Mutants of a minibinder against a FadR/GntR family regulator

The target was a FadR/GntR family transcriptional regulator from unclassified Caballeronia.

Target sequence: MQLRYIIEPSAAALAARTSGPRAATQFRDMQARFKDALLRNDLIDAASCDLTFHQAIATYSGNDILAEISHSFEDRIGKSQRFPLANTPRLIEAFEEHEHIVAAIVGGNASAALSAMQHHLRSAAERAGVAFTIP

Starting binder sequence: MLEELEEEVKKAKITEEDRQFLLKLIEIFKKNKKKAEESGYYSEEEIERIEEEFVKVIMRMLGRAEKKAQ

In silico complex, binder last:
Amino acid sequence: MQLRYIIEPSAAALAARTSGPRAATQFRDMQARFKDALLRNDLIDAASCDLTFHQAIATYSGNDILAEISHSFEDRIGKSQRFPLANTPRLIEAFEEHEHIVAAIVGGNASAALSAMQHHLRSAAERAGVAFTIP
Amino acid sequence: MLEELEEEVKKAKITEEDRQFLLKLIEIFKKNKKKAEESGYYSEEEIERIEEEFVKVIMRMLGRAEKKAQ
């Protein structure tokens, strides 16, 4: 989580500056797929869309090292299938937070993209710190 | 609480696309809640906390959808 806080907000800002408006179709397509997965109650595909989104931002930042580091981050697919109740609001909130990041990137607003990603990662960390009783 | 949330979404001044998306998410959460209750893996307190989290998420999305429709 700490490394993501250092890297991903800057990657989002770089993506907004270097590729954002030209990548609008790609980002909107990714969000459409994420939305569709949520509407099908396919939490495995939704978690995959979440992961792919973060990887794509690193790629569109134009920095190959950031892209490589982003691919090393966690795989959440199996967890989503086991705990659908707890994961449903988390994935919906992630989708909504991604919408704000996409809007900033597509609009070429690096400052807004950085802030939106910081908010998303802080919120994700808070959600992960919540204790769940699992038998 | 989910029934009251549905009524808020139905009456909100938002686009029909946003309304149907939010209503579908609520429907999905209801199905997952029923499965969780039947499973026995969650206490009533855990389910209530998760439902409160879900309601906050939908209300936040609803507020943004209302601004967008303005």
């Amino acid at each position: 989580m700490q490394l993501r806080y250092i890297i991903e907000p800057s990657a989002a800002a770089l993506a907004a500056r270097t590729s954002g408006p030209r990548a609008a179709t790609q980002f909107r397509d990714m969000q459409a797929r994420f939305k569709d997965a949520l509407l099908r109650n396919d939490l495995i595909d939704a978690a995959s869309c979440d992961l792919t989104f973060h990887q794509a931002i690193a790629t569109y930042s134009g920095n190959d090292i950031l892209a490589e580091i982003s691919h090393s981050f966690e795989d959440r697919i199996g967890k989503s299938q086991r705990f659908p109740l707890a994961n449903t609001p988390r994935l919906i909130e992630a989708f909504e937070e991604h919408e704000h990041i996409v809007a900033a990137i597509v609009g070429g607003n690096a400052s807004a993209a950085l802030s939106a990603m910081q908010h998303h990662l802080r919120s994700a960390a808070e959600r992960a710190g919540v204790a769940f009783t699992i038998p | 609480m989910l029934e009251e949330l549905e009524e808020e979404v139905k009456k909100a001044k938002i686009t029909e696309e946003d309304r149907q998306f939010l209503l579908k998410l609520i429907e999905i959460f209801k199905k997952n809640k029923k499965k969780a209750e039947e499973s026995g893996y969650y206490s009533e307190e855990e389910i209530e906390r998760i439902e409160e989290e879900f309601v906050k998420v939908i209300m936040r999305m609803l507020g943004r959808a209302e601004k967008k429709a303005q």

All structures and binding outcomes here are computational predictions, and none has been measured.

The first mutant, E53W in the binder's third helix, was predicted to boost binding greatly. Glu53 had rested on the target's Pro89, with its negative charge close to that of Glu93. Trp53 spread across target residues Ala86, Pro89, Arg90, Glu93 and Arg127 and formed a hydrogen bond to Glu93. The mutation probably helped both by relieving repulsion and by covering more surface with a broad ring. This mutant became the working design.

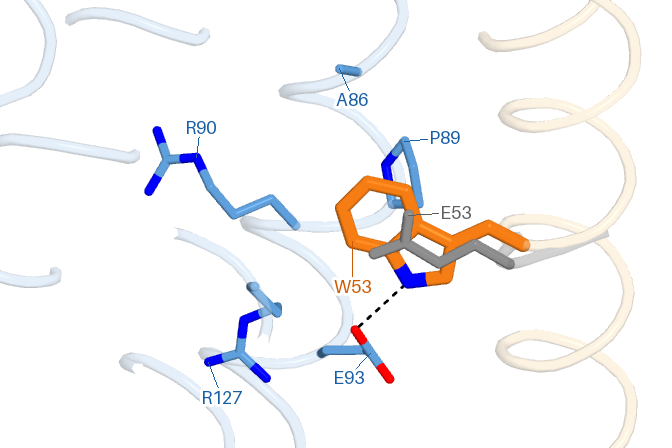
E53W, with the old side chain in gray, the new one in orange, and target residues Ala86, Pro89, Arg90, Glu93 and Arg127 in blue. Dashes in these pictures mark polar contacts in a single prediction; some don't hold up in repeat predictions, and the text doesn't count them.

Combining Y41E, W53R and K56R gave a predicted loss against the working design. Arg53 made a salt bridge to the target's Glu93, but it gave up most of the tryptophan's contacts and put a positive charge beside the target's Arg127. Binder positions 41 and 56 had no lasting contact before or after, so losing the ring was the likeliest cause. Trp53 stayed.

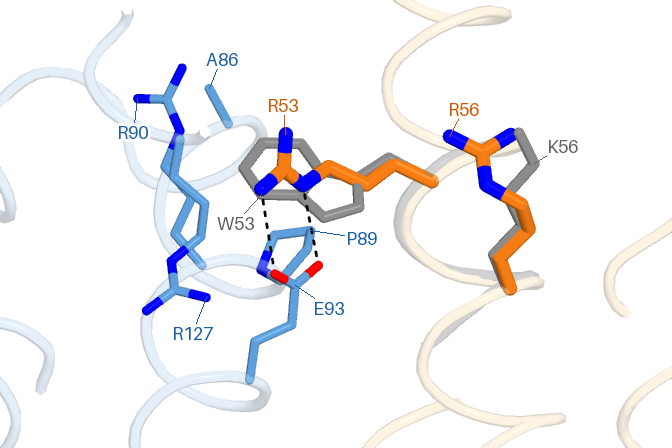
W53R and K56R, shown with target residues Ala86, Pro89, Arg90, Glu93 and Arg127.

With E8A and K56R, predicted binding was essentially unchanged. Neither position, in the first and third helices respectively, engaged the target with its old or new side chain, and neither mutation was kept.

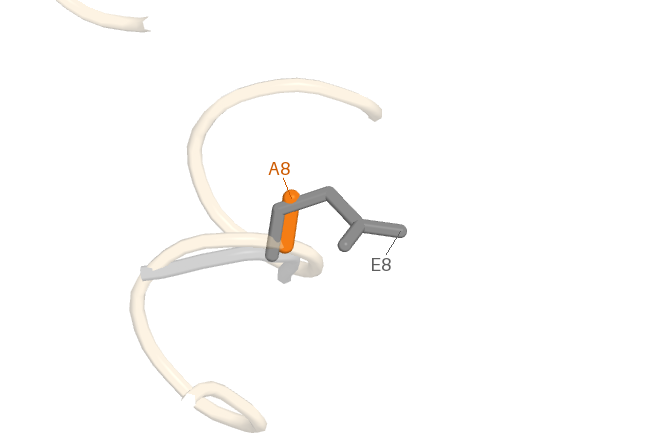
E8A, with no target residue near enough to be drawn.

K24R and F54D together were predicted to diminish binding sharply. Lys24, in the second helix, had lain against the target's Leu39, and Phe54, in the third, against its Thr88, Pro89 and Ile92. The mutant could not be placed reliably on the target, so its contacts were unknown. Burying a charged aspartate on a mostly nonpolar patch seemed more suspect than exchanging two basic residues. Both mutations were dropped.

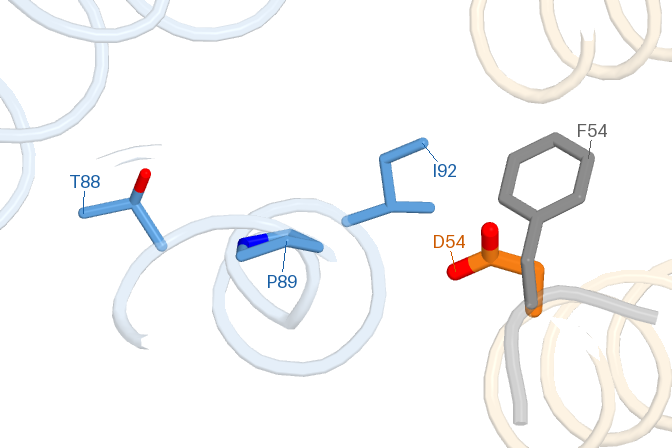
F54D beside target residues Thr88, Pro89 and Ile92.

Y42L, F54M and V57P brought a large predicted loss and were discarded. In the binder's loop, Leu42 only grazed the target's Leu85, on which the tyrosine had rested. Met54 still reached the target's Pro89 and Ile92, and Pro57 kept the valine's partners, but the salt bridge from binder Glu17 to target Lys35 disappeared. Proline cannot donate a backbone hydrogen bond and may have distorted the third helix, although its effect was not isolated.

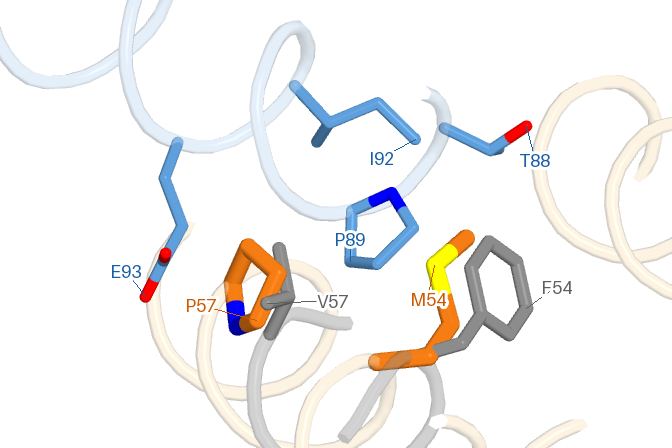
F54M and V57P with target residues Thr88, Pro89, Ile92 and Glu93.

For I28F with R60K, predicted binding was much weaker. Phe28, in the second helix, kept the isoleucine's contacts with target Leu39 and Asn41 and added Arg40, while Lys60, in the third, lost the arginine's salt bridge to target Glu93. The shorter lysine may have paired poorly, or the ring may have crowded its site. The working design was retained.

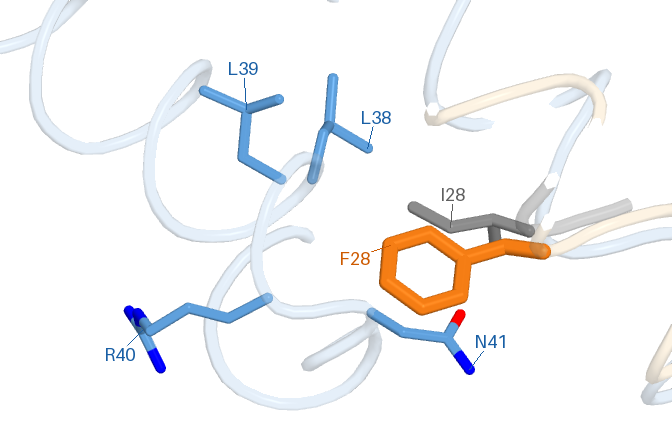
I28F among target residues Leu38, Leu39, Arg40 and Asn41.

E7Q left predicted binding about where it was. This first-helix position made no consistent contact as either glutamate or glutamine, and the mutation was not carried forward.

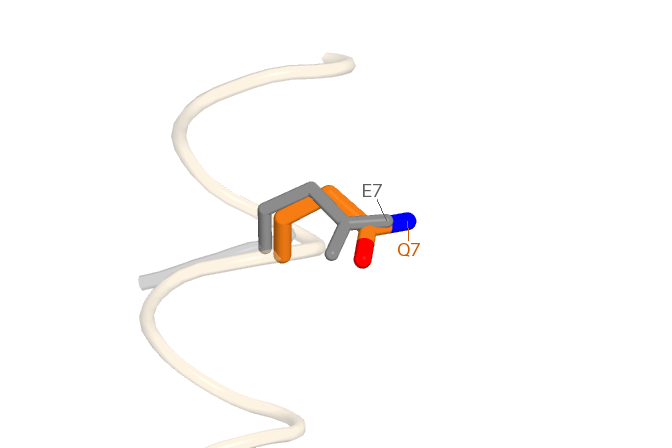
E7Q, with no target residue within drawing range.

The mutant carrying N32H, Y41A and V57I showed a predicted gain. In the second helix, Asn32 had hydrogen-bonded to the target's Asn41 and Thr88. His32 kept the bond to Asn41 and laid its ring against the target's Pro84 and Leu85. Ile57 touched target Pro89 and Glu93 where valine had touched Ile92 and Glu93, and binder position 41 remained out of contact. Binder Arg60 also gained a salt bridge to target Glu96, though Trp53 and Phe54 shed some contacts. A better fit at 32 or 57 could explain the gain, and all three mutations entered the working design.

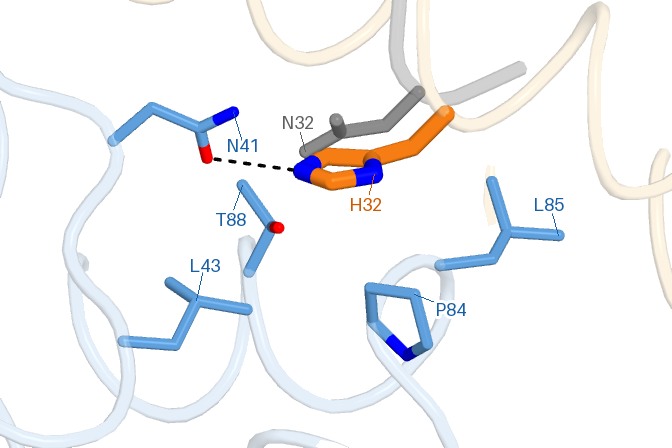
N32H with target residues Asn41, Leu43, Pro84, Leu85 and Thr88.

I50A and R64M, both in the third helix, were predicted to diminish binding greatly and were not kept. Ala50 still met the target's Leu85 but no longer reached Ala86. Met64 stayed against the target's His100, without the arginine's hydrogen bond to it or salt bridge to Glu96. Either reduced nonpolar coverage or the missing polar interactions could have been responsible.

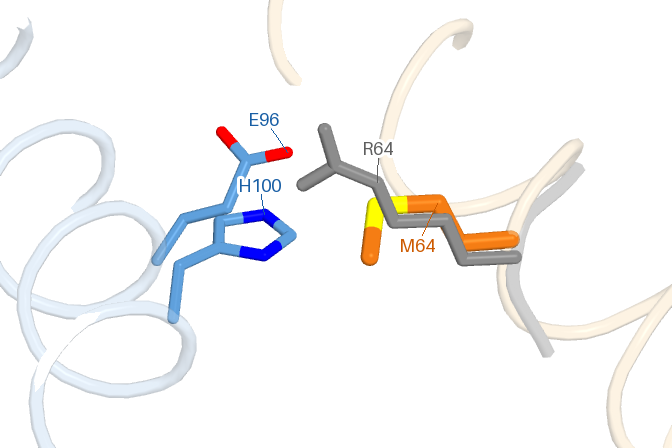
R64M next to target residues Glu96 and His100.

Pairing F21I with I28Y in the second helix produced a large predicted loss. Phe21 had covered the target's Lys35, Leu39 and Phe95, and Ile28 its Leu39 and Asn41, but no dependable bound arrangement emerged for the mutant. Isoleucine may have been too small at 21, and an aromatic ring again looked questionable at 28. The pair was set aside.

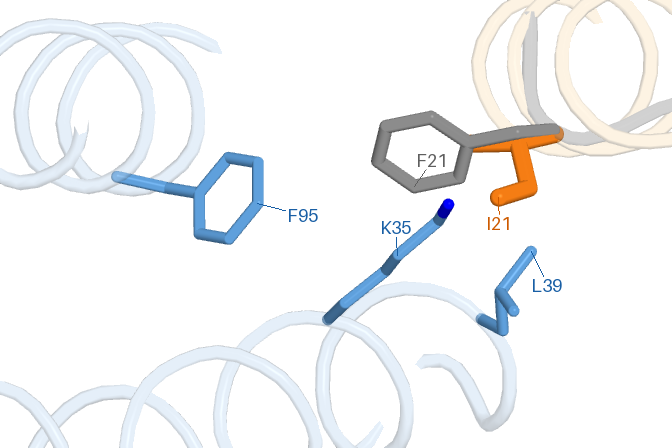
F21I, superimposed on the earlier design's pose, with target residues Lys35, Leu39 and Phe95.

With I28G, E48L and F54L, predicted binding was stronger. Gly28 lost the target's Leu39 and only brushed Asn41, Leu54 kept target Pro89 but lost Ile92, and position 48 in the third helix stayed off the interface. Binder Phe21 and Leu25 newly reached target Leu38, and His32 settled against target Asn41, while Arg60 lost its bridge to target Glu96. These mixed changes did not clearly explain the gain. The mutant became the working design.

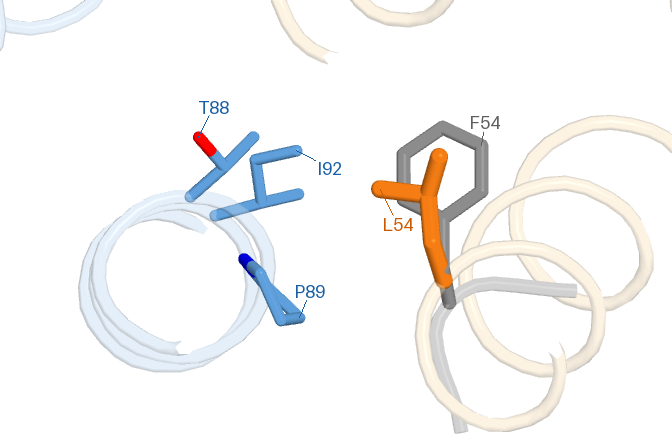
F54L beside target residues Thr88, Pro89 and Ile92.

G28I and R64T were predicted to boost binding further, and both were adopted. The restored Ile28 again lay against the target's Leu39 and Asn41, and the contacts with its Leu38 lapsed. Thr64 made no lasting contact, giving up the arginine's salt bridge to target Glu96, but binder Arg60 took over that partner. Refilling position 28 plausibly helped, and Arg64 appeared dispensable here, which cast more suspicion on I50A in the earlier pair.

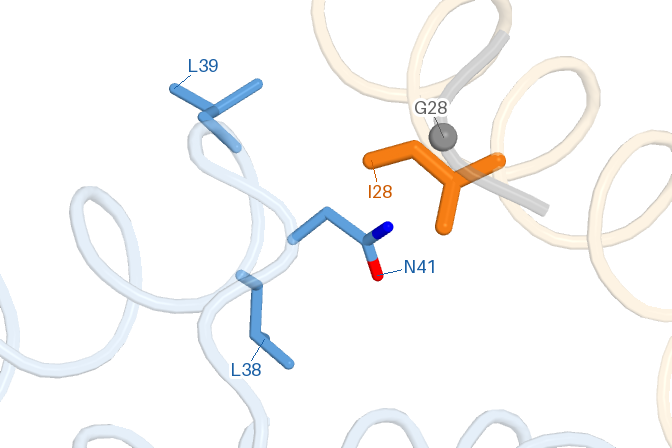
G28I with target residues Leu38, Leu39 and Asn41.

E17N, H32F and L54Y made predicted binding far weaker, and the working design stood. The mutant had no trustworthy placement on the target. Asparagine lacks the charge with which binder Glu17 had paired with target Lys35, and phenylalanine cannot reproduce the hydrogen bond from His32 to target Asn41. Tyr54 would also add a hydroxyl where leucine had met target Pro89. Any of these could have contributed.

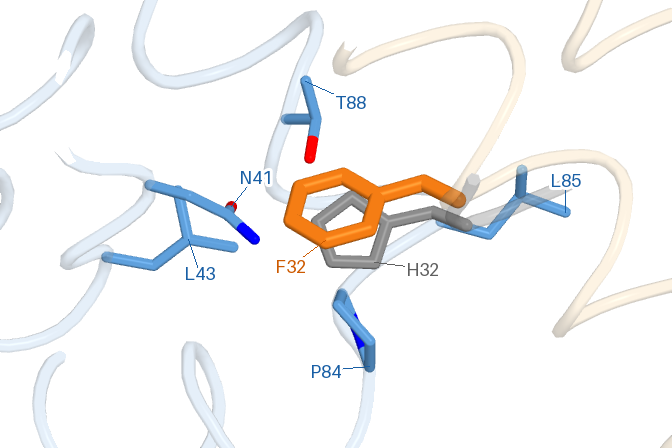
H32F, overlaid on the earlier design's pose, with target residues Asn41, Leu43, Pro84, Leu85 and Thr88.

F21M alone caused a large predicted loss and was rejected. Phe21 had sat against the target's Lys35, Leu39 and Phe95, whereas the methionine mutant yielded no convincing complex. As a single mutation, it tied the loss directly to position 21. Together with the mutant containing F21I, it suggested that this site needed a flat aromatic ring and that hydrophobicity alone was insufficient.

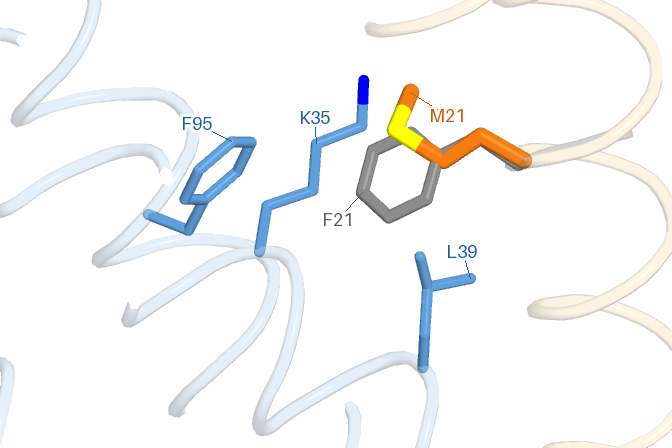
F21M, placed on the earlier design's pose, with target residues Lys35, Leu39 and Phe95.

Y42E with I57R was predicted to diminish binding severely, and neither was kept. Tyr42 had contacted the target's Leu85 and Ile134, and Ile57 its Pro89 and Glu93. The mutant's position on the target was too uncertain to assign new contacts. Charges were probably poor replacements for these largely nonpolar side chains, even with target glutamates near position 57.

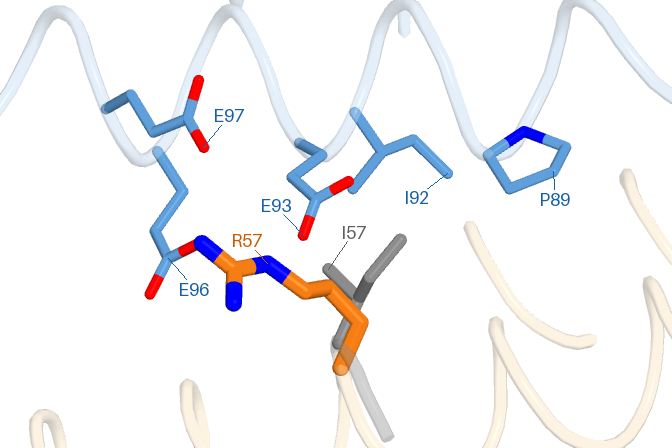
I57R, superimposed on the earlier design's pose, with target residues Pro89, Ile92, Glu93, Glu96 and Glu97.

The combination of E17G, A36F and I47H gave a steep predicted loss and was not adopted. Glu17 had paired with the target's Lys35, while Ala36 and, more faintly, Ile47 had touched its Leu85. No reliable complex was obtained. Glycine removed the charge and may have loosened the second helix, and the two new rings may have crowded Leu85.

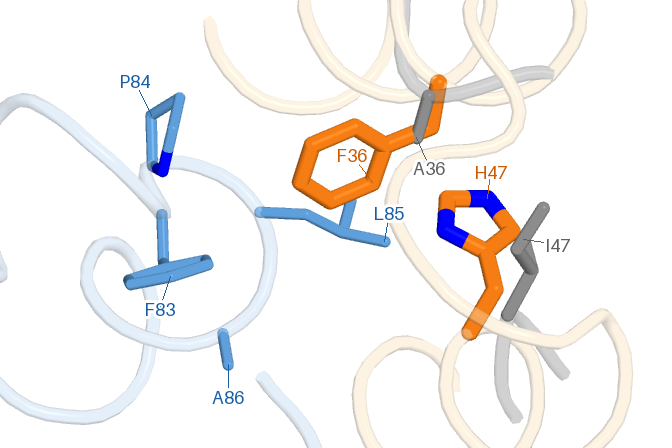
A36F and I47H, overlaid on the earlier design's pose, with target residues Phe83, Pro84, Leu85 and Ala86.

The best design overall carried N32H, Y41A, E48L, E53W, F54L, V57I and R64T, with position 28 back at isoleucine. Its predicted binding was much stronger than that of the starting binder.

Final binder sequence: MLEELEEEVKKAKITEEDRQFLLKLIEIFKKHKKKAEESGAYSEEEILRIEEWLVKIIMRMLGTAEKKAQ

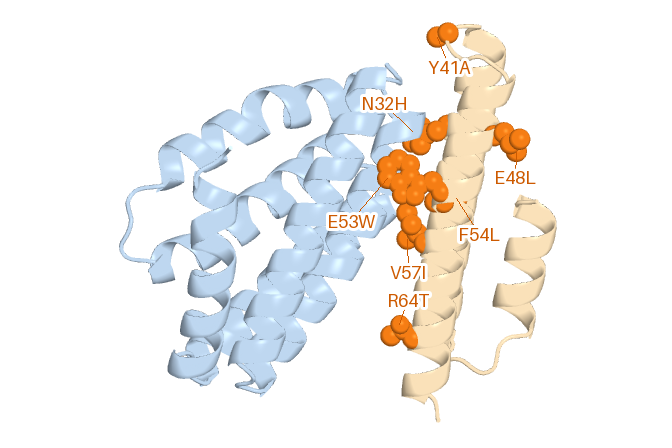
The whole final complex, with the target in pale blue, the binder in pale orange and side chains that differ from the start as orange spheres.

The predictions favored a binder that gripped this target with its second and third helices and the loop between them. The firmest evidence, from single mutations, supported two aromatic residues: Phe21 against target Lys35, Leu39 and Phe95, and Trp53 across target Pro89, Arg90 and Arg127 with a hydrogen bond to Glu93. Combined mutants pointed less directly to aliphatic side chains at binder positions 28, 50, 54 and 57, a hydrogen-bonding histidine at 32, and tyrosine at 42 over target Leu85. They also favored complementary charges, with binder Glu17 facing target Lys35 and binder Arg60 facing target Glu93 and Glu96.

The clearest things to avoid were losing the ring at 21 and placing a charge at 53, where either sign met a like charge on the target. Charges at 42, 54 or 57, proline at 57, alanine at 50 and bulky aromatics at 28 or 36 all appeared in mutants with large predicted losses, though always alongside other mutations.